A lysine on a short helix stands out in this target, a DUF1971 domain-containing protein from Sneathiella, amid a patch of prolines, serines and hydrophobic side chains. The binder is a nanobody, numbered sequentially along its chain rather than by an antibody scheme. Every structure and binding outcome here is a computational prediction, not a measurement.

Target: MADPFQNLTKYSETPVFTEKSVPKSLQAAHSTKPGVWGKLCVLTGGLEFVLEAPVPVATFIQSGNHAVIEPTVRHHVQVTQPVTFKVEFYRG

Starting nanobody: EVQLQASGGGLVQAGGSLRLSCAASRSIRSFIALGWYRQAPGKQRELVASILSGGLEIYPDSVKGRFAISRDNAENTVYLQMNSLKPEDTAVYYCNTEDANGDDFWGQGTQVTVSS

Here is the predicted structure of the unmutated complex.
């Protein structure tokens, strides 16, 4: 499996969020800056990761798995059940 | 509980700039998210900019490249720099903070009006 993070450097991460503490901004359609990659790591439970364009695609991410946030790609999360997760940030 | 005071709104011509400020009554270091939202008449309140604990800045496409959020922890203040303003940016702008318990706090709005 190709690892888009293999040639990138982690430079920051969020704290661990829960279904109670997930920021509203992550649940609205948004994108990262050019050159900024995100690795949304689900630690327990699960959440929906939604890519917005050109047709919205929702993927359920379970514990032990991650979603890839490509630079500038519009996305959001939907949190409807117990979960813990964090986002790690990478750049070249 | 935190009190949030947004200021800096006004009337500006298209292409112009404004800088909004949101002063908090206590330390902003403990919040997991700081943000700006806006609401135009007859529309839903929408995200304009957010900065998360850890430094991630979040923008919708409608303002990306034109608006920049920043924070000054020493002054307990959140800023929104708005450049290249368009008439569709006309709205009441609200600042917001969110804590780790899932509670959020809203300031009173400041009106931004962009004339064509």
């Amino acid at each position: 499996m190709a690892d888009p993070f293999q040639n990138l450097t982690k430079y920051s991460e969020t704290p661990v969020f829960t279904e109670k503490s997930v920021p509203k901004s992550l649940q609205a359609a948004h994108s990262t800056k050019p050159g900024v990659w995100g690795k949304l790591c689900v630690l327990t439970g699960g959440l929906e990761f939604v890519l917005e364009a050109p047709v919205p695609v929702a993927t359920f991410i379970q514990s032990g798995n991650h979603a890839v946030i490509e630079p500038t790609v519009r996305h959001h999360v939907q949190v409807t059940q117990p979960v813990t997760f964090k986002v790690e940030f990478y750049r070249g | 509980e935190v009190q949030l005071q947004a200021s800096g709104g006004g009337l500006v011509q298209a292409g112009g700039s404004l800088r909004l400020s949101c002063a908090a009554s206590r330390s902003i270091r403990s919040f997991i998210a700081l943000g700006w939202y806006r609401q135009a008449p007859g529309k839903q309140r929408e995200l304009v900019a957010s900065i998360l604990s850890g430094g991630l800045e979040i923008y919708p496409d409608s303002v990306k490249g034109r608006f920049a959020i920043s924070r000054d922890n020493a002054e307990n203040t959140v800023y929104l720099q708005m450049n290249s303003l368009k008439p569709e940016d006309t709205a009441v702008y609200y600042c917001n903070t969110e804590d780790a318990n899932g509670d959020d706090f809203w300031g009173q709005g400041t009106q931004v009006t962009v004339s064509s």

Changes are always to the binder, and each candidate is compared with the reference, the best design so far.

## Candidate 1: D99M and N101S

In CDR3, Asp99 only grazes target Ser21, and Asn101 target Lys20. Do D99M and N101S make a better binder? No, a poorer one is predicted. No reliable binding pose emerges, and such faint original contacts do not explain why.

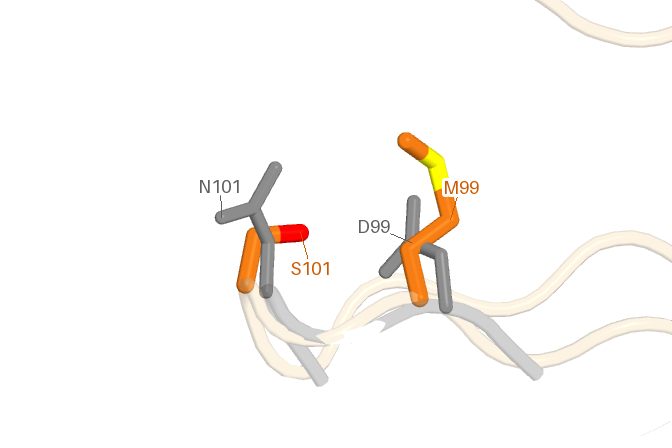
D99M and N101S, with old side chains gray and new ones orange; target residues, blue in these close-ups, are too distant to appear. The close-ups each come from a single predicted structure, whose polar contacts are dashed; some don't hold up in repeat predictions, and the text doesn't count them.

## Candidate 2: S53W

Ser53 in CDR2 rests against target Pro15. Does S53W affect binding? Yes, it is predicted to weaken it greatly. The model cannot place the binder with confidence, perhaps because tryptophan's double ring finds no room here.

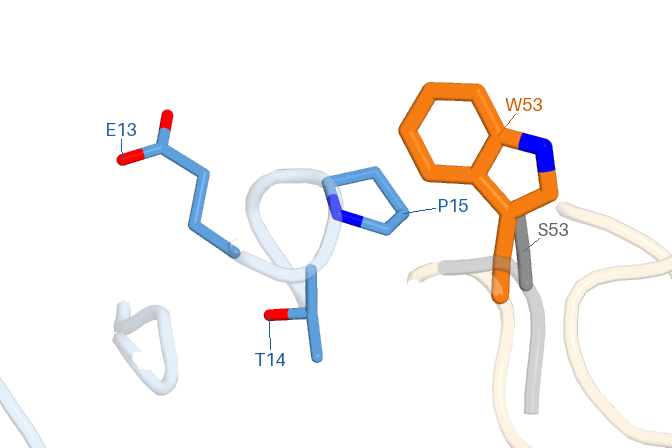
S53W with target Glu13, Thr14 and Pro15.

## Candidate 3: D104G

Asp104 in CDR3 forms a salt bridge with target Lys24. What is D104G likely to do to binding? Diminish it sharply, the model predicts. The pose becomes uncertain. Glycine cannot pair with a positive charge, and it may also loosen the loop.

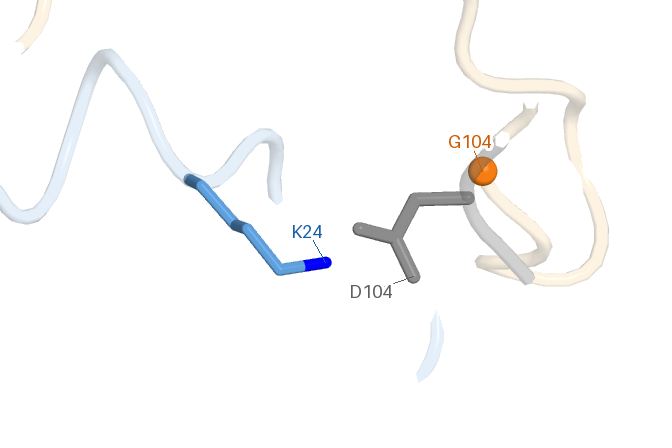
D104G with target Lys24.

## Candidate 4: L52F and E98D

Leu52 in CDR2 lies against target Pro23 and Leu26, while Glu98 in CDR3 touches target Lys24 and hydrogen-bonds to its backbone. Do L52F and E98D improve the binder? No, predicted binding is poorer. No dependable pose results. The ring may crowd its neighbors, or the shorter acid may fall short.

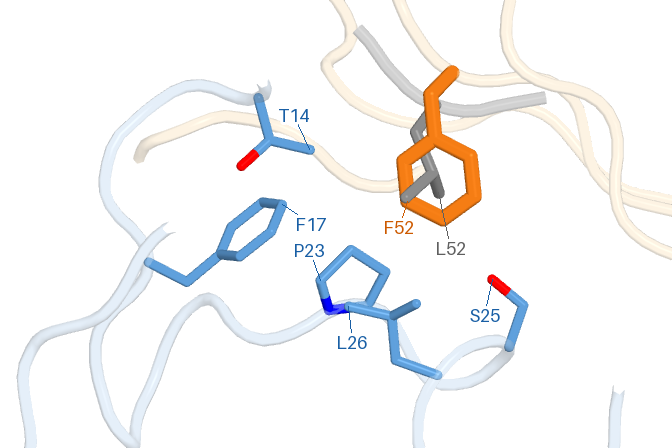
L52F with target Thr14, Phe17, Pro23, Ser25 and Leu26.

## Candidate 5: S53E

Does S53E, replacing the serine that touches target Pro15, do anything to binding? Not really, it is predicted to be neutral. Glutamate still meets the proline, though binder Glu57 and Lys64 each lose a contact. Its flexible chain presumably bends clear where tryptophan cannot.

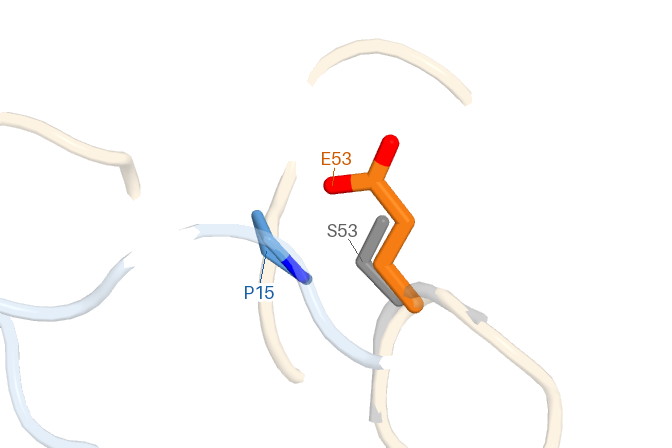
S53E with target Pro15.

## Candidate 6: I28L and S53G

Ile28 in CDR1 has no lasting contact with the target, and Ser53 leans on target Pro15. What should we expect from I28L and S53G? Much stronger predicted binding, so both changes enter the reference.

Leu28 makes no steady contact either, and Gly53 merely brushes the target. Elsewhere, binder Tyr37 and Tyr59 gain hydrogen bonds to the backbones of target Ser25 and Ser31, respectively. Binder Leu52 reaches target Thr14, while binder Ile58 loses target Leu26. Glycine may let CDR2 settle closer, but neither change is tested alone.

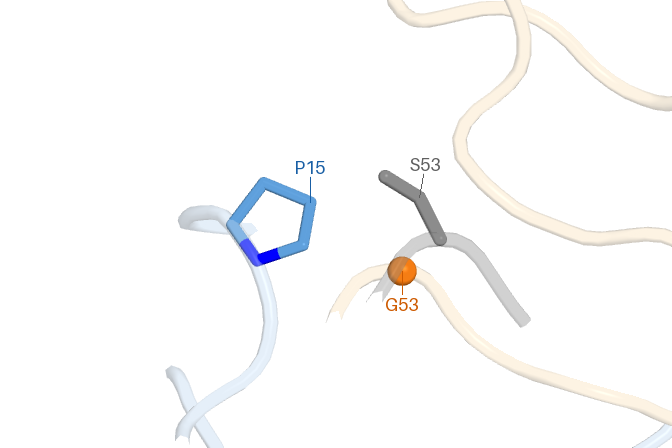
S53G with target Pro15.

## Candidate 7: I32V

Ile32 in CDR1 covers target Pro15, Phe17 and Ser21. Is the I32V version a better binder? No, it is predicted to be poorer. Valine keeps only Phe17, and a few contacts elsewhere disappear. One carbon shorter, it apparently cannot span the patch.

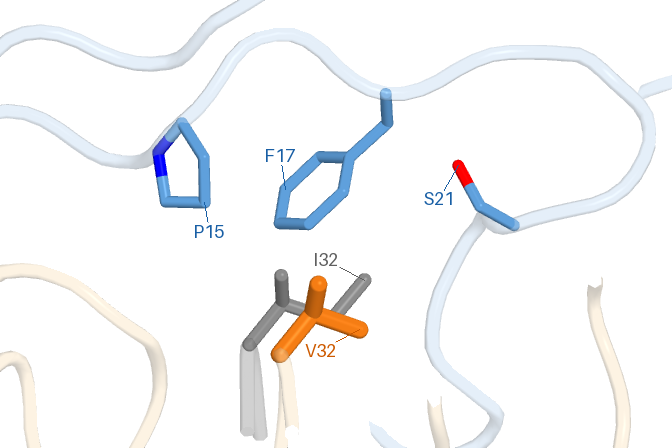
I32V with target Pro15, Phe17 and Ser21.

## Candidate 8: G54Y

The backbone of Gly54 in CDR2 hydrogen-bonds to target Ser12, on a strand. Does G54Y matter for binding? Yes, the model has it weakening drastically. Tyrosine finds no steady partner, and binder Ile32, Leu52 and Leu56 each lose a contact. The loop probably needs glycine's small size or backbone freedom to approach the strand.

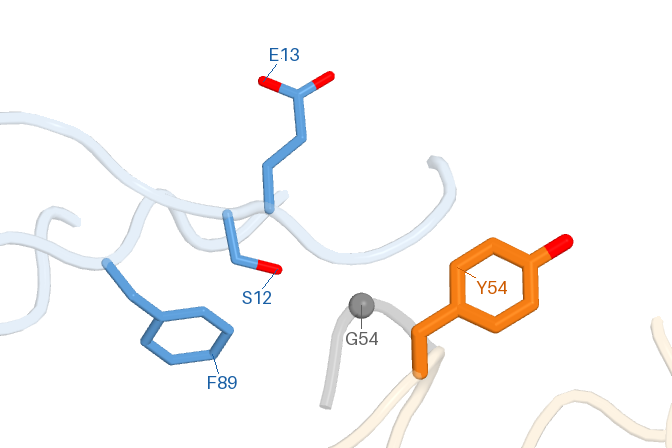
G54Y with target Ser12, Glu13 and Phe89.

## Candidate 9: L56Y

Leu56 in CDR2 sits against target Thr32 and Phe89. What is L56Y likely to do? Reduce binding, by prediction. Tyrosine keeps both partners, but binder Tyr37, Leu47 and Leu52 lose contacts, suggesting that the larger ring nudges the binder out of place.

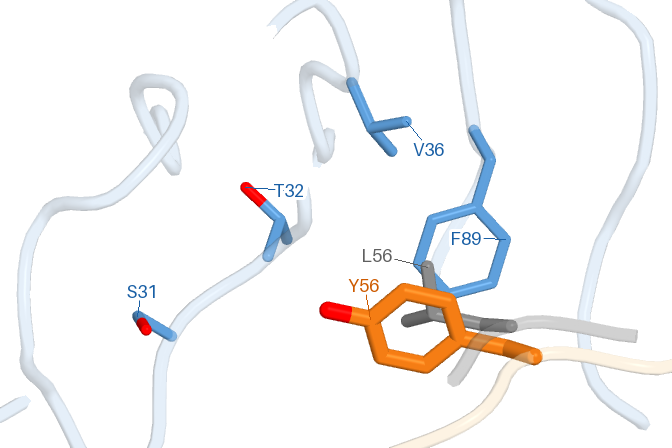
L56Y with target Ser31, Thr32, Val36 and Phe89.

## Candidate 10: I58L

Ile58 in CDR2 touches target Ser25 and His30. Does I58L give a better binder? Yes, the prediction improves, and this candidate becomes the reference. Leucine keeps both contacts and adds target Leu26, while binder Leu52 gains target Phe17. Branching one carbon farther out seems to fit the helix better at the same size.

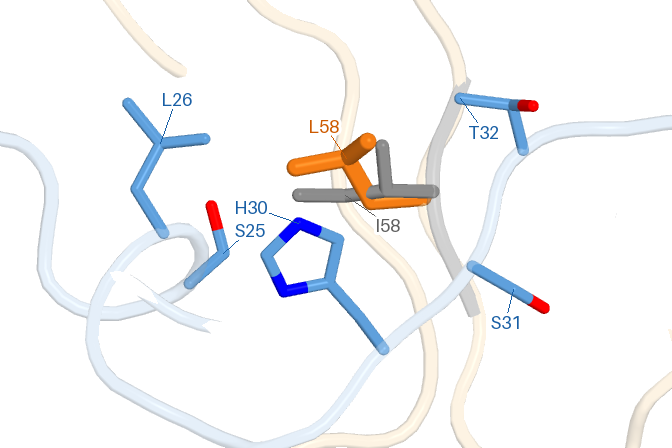
I58L with target Ser25, Leu26 and His30.

## Candidate 11: I32L and N96G

Ile32 contacts target Pro15, Phe17 and Ser21, and Asn96 in CDR3 hydrogen-bonds to target Lys24. Do I32L and N96G affect binding? Yes, they weaken it greatly in the model. Leu32 keeps all three partners, but Gly96 holds none. Binder Trp106 also loses target Lys24, and binder Leu52 loses target Phe17. A looser hold on the lysine is a plausible cause, though I32L may contribute.

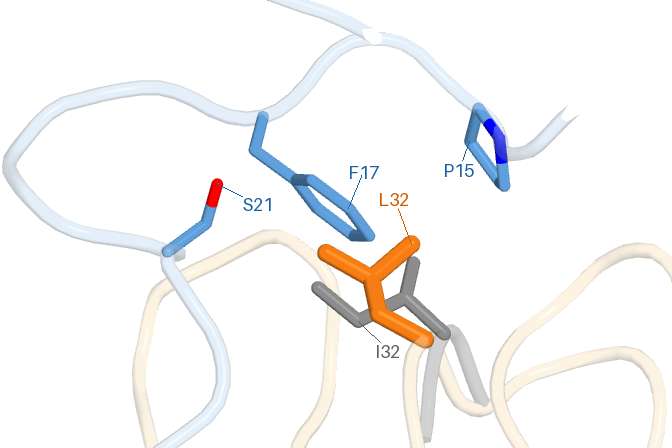
I32L with target Pro15, Phe17 and Ser21.

## Candidate 12: D99S

Asp99 has only glancing contact with target Ser21. What is D99S likely to do to binding? Next to nothing, by prediction. Serine stays just as peripheral, so the charge seems dispensable. Candidate 1's decline may instead reflect methionine itself or N101S.

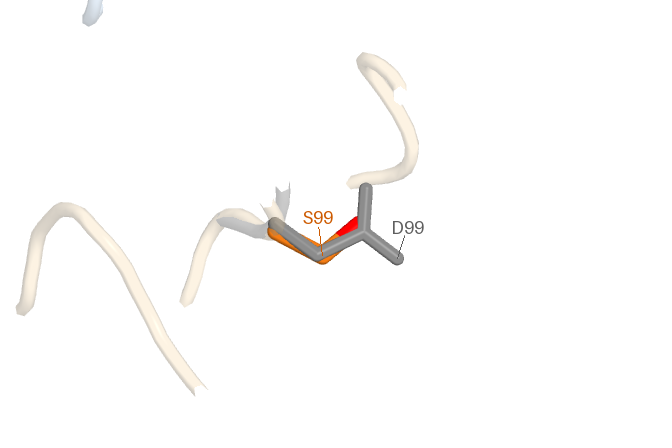
D99S, with no target residue near enough to be drawn.

## Candidate 13: L52I

Leu52 now nestles among target Thr14, Phe17, Pro23 and Leu26. Is the L52I version a better binder? No, it is predicted to be far poorer. Isoleucine loses Phe17, and binder Tyr59 loses target Lys33. Since the two side chains are isomers, this hollow appears sensitive to shape.

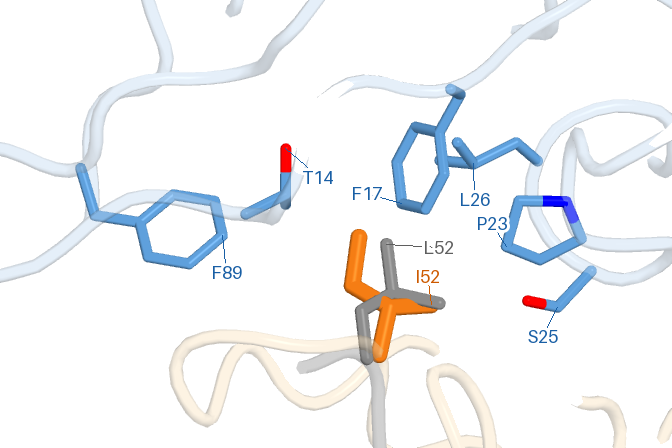
L52I with target Thr14, Phe17, Pro23 and Leu26.

## Candidate 14: G53T

Gly53 skims target Glu13, Thr14, Pro15 and Phe89. Does G53T alter binding? Yes, predicted binding weakens. Threonine presses on Pro15, as serine does in the starting design. A side chain here may prop the loop away, so direct contact need not be a gain.

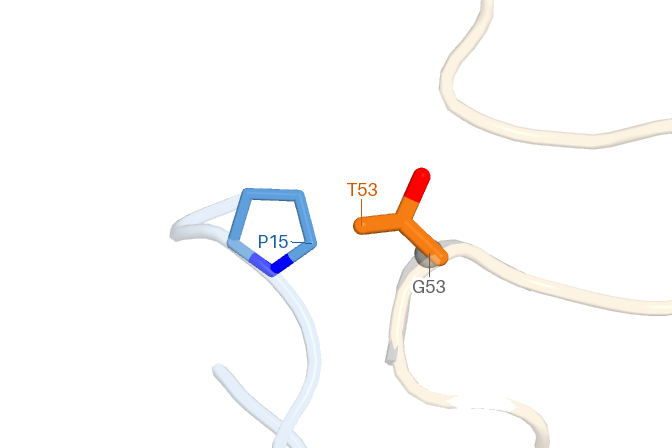
G53T with target Pro15.

## Candidate 15: L58F and A100V

Leu58 fits against target Ser25, Leu26 and His30, while Ala100 in CDR3 hardly reaches target Ser21. What are L58F and A100V likely to do? Cut predicted binding severely. The model settles on no trustworthy pose. Phenylalanine may overfill the space that leucine suits, but valine's part cannot be separated.

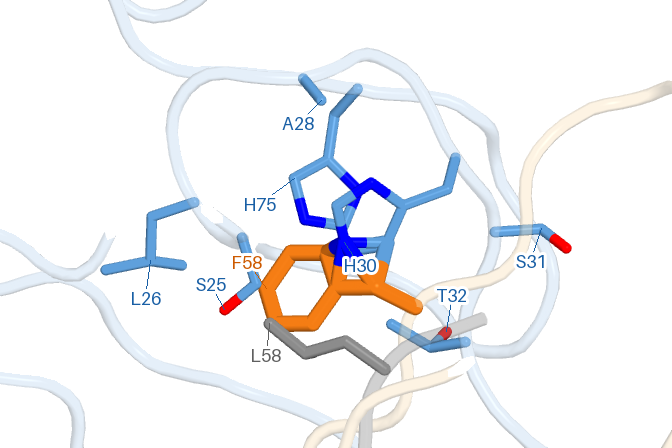
L58F with target Ser25, Leu26, His30 and their neighbors.

## Candidate 16: S50I and D104A

Ser50 in CDR2 hydrogen-bonds to target Ser25, and Asp104 pairs with target Lys24. Do S50I and D104A make a better binder? No, a far poorer one is predicted. The binder's placement is again uncertain. Both polar groups are gone, and candidate 3 suggests that losing the aspartate could be enough.

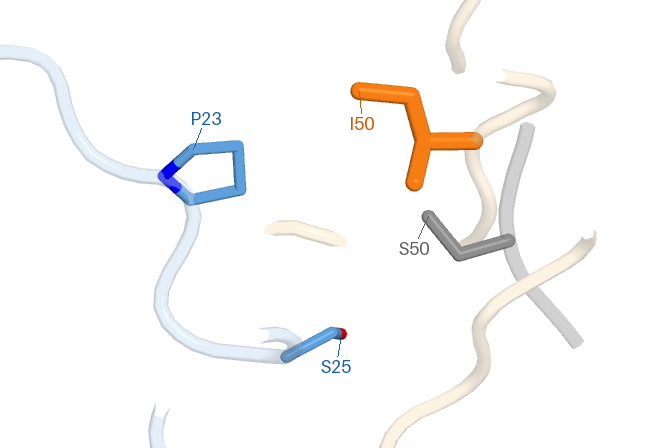
S50I with target Pro23 and Ser25.

## What the target asks for

The best design is candidate 10, carrying I28L, S53G and I58L. It has a confidently modelled interface and is predicted to bind far better than the starting nanobody.

Final nanobody: EVQLQASGGGLVQAGGSLRLSCAASRSLRSFIALGWYRQAPGKQRELVASILGGGLELYPDSVKGRFAISRDNAENTVYLQMNSLKPEDTAVYYCNTEDANGDDFWGQGTQVTVSS

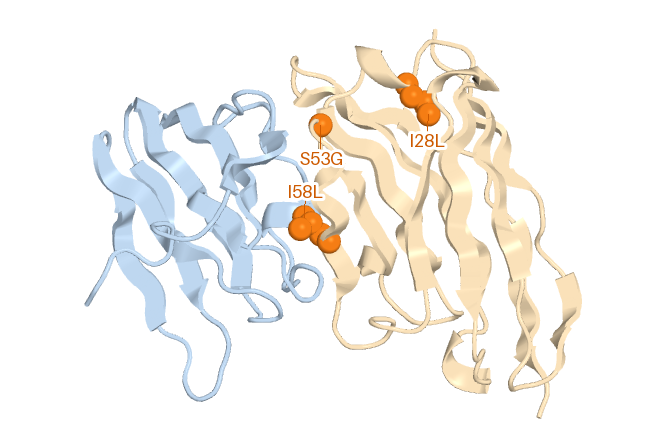
The final complex, with the target pale blue, the binder pale orange and side chains that differ from the start as orange spheres.

The predictions favor surrounding target Lys24 with the binder's acidic Glu98 and Asp104, polar Asn96, and aromatic Tyr37 and Trp106. Of these, only Asp104 is tested alone.

On the hydrophobic patch, they favor closely fitted aliphatic side chains from the binder: Ile32 over target Pro15 and Phe17, Leu52 among target Phe17, Pro23 and Leu26, Leu56 against target Phe89, and Leu58 beside target Leu26 and His30. Glycine is preferred at binder positions 53 and 54, where CDR2 approaches the target's strand.

The model also retains binder Ser50's hydrogen bond to target Ser25, and salt bridges from binder Glu57 and Asp61 to target Lys33 and Arg74, respectively, though none is tested separately.

The predictions argue against removing the lysine's partners, shortening Ile32, moving the branch of Leu52, or adding aromatic bulk to CDR2, where every candidate with a new ring fares worse.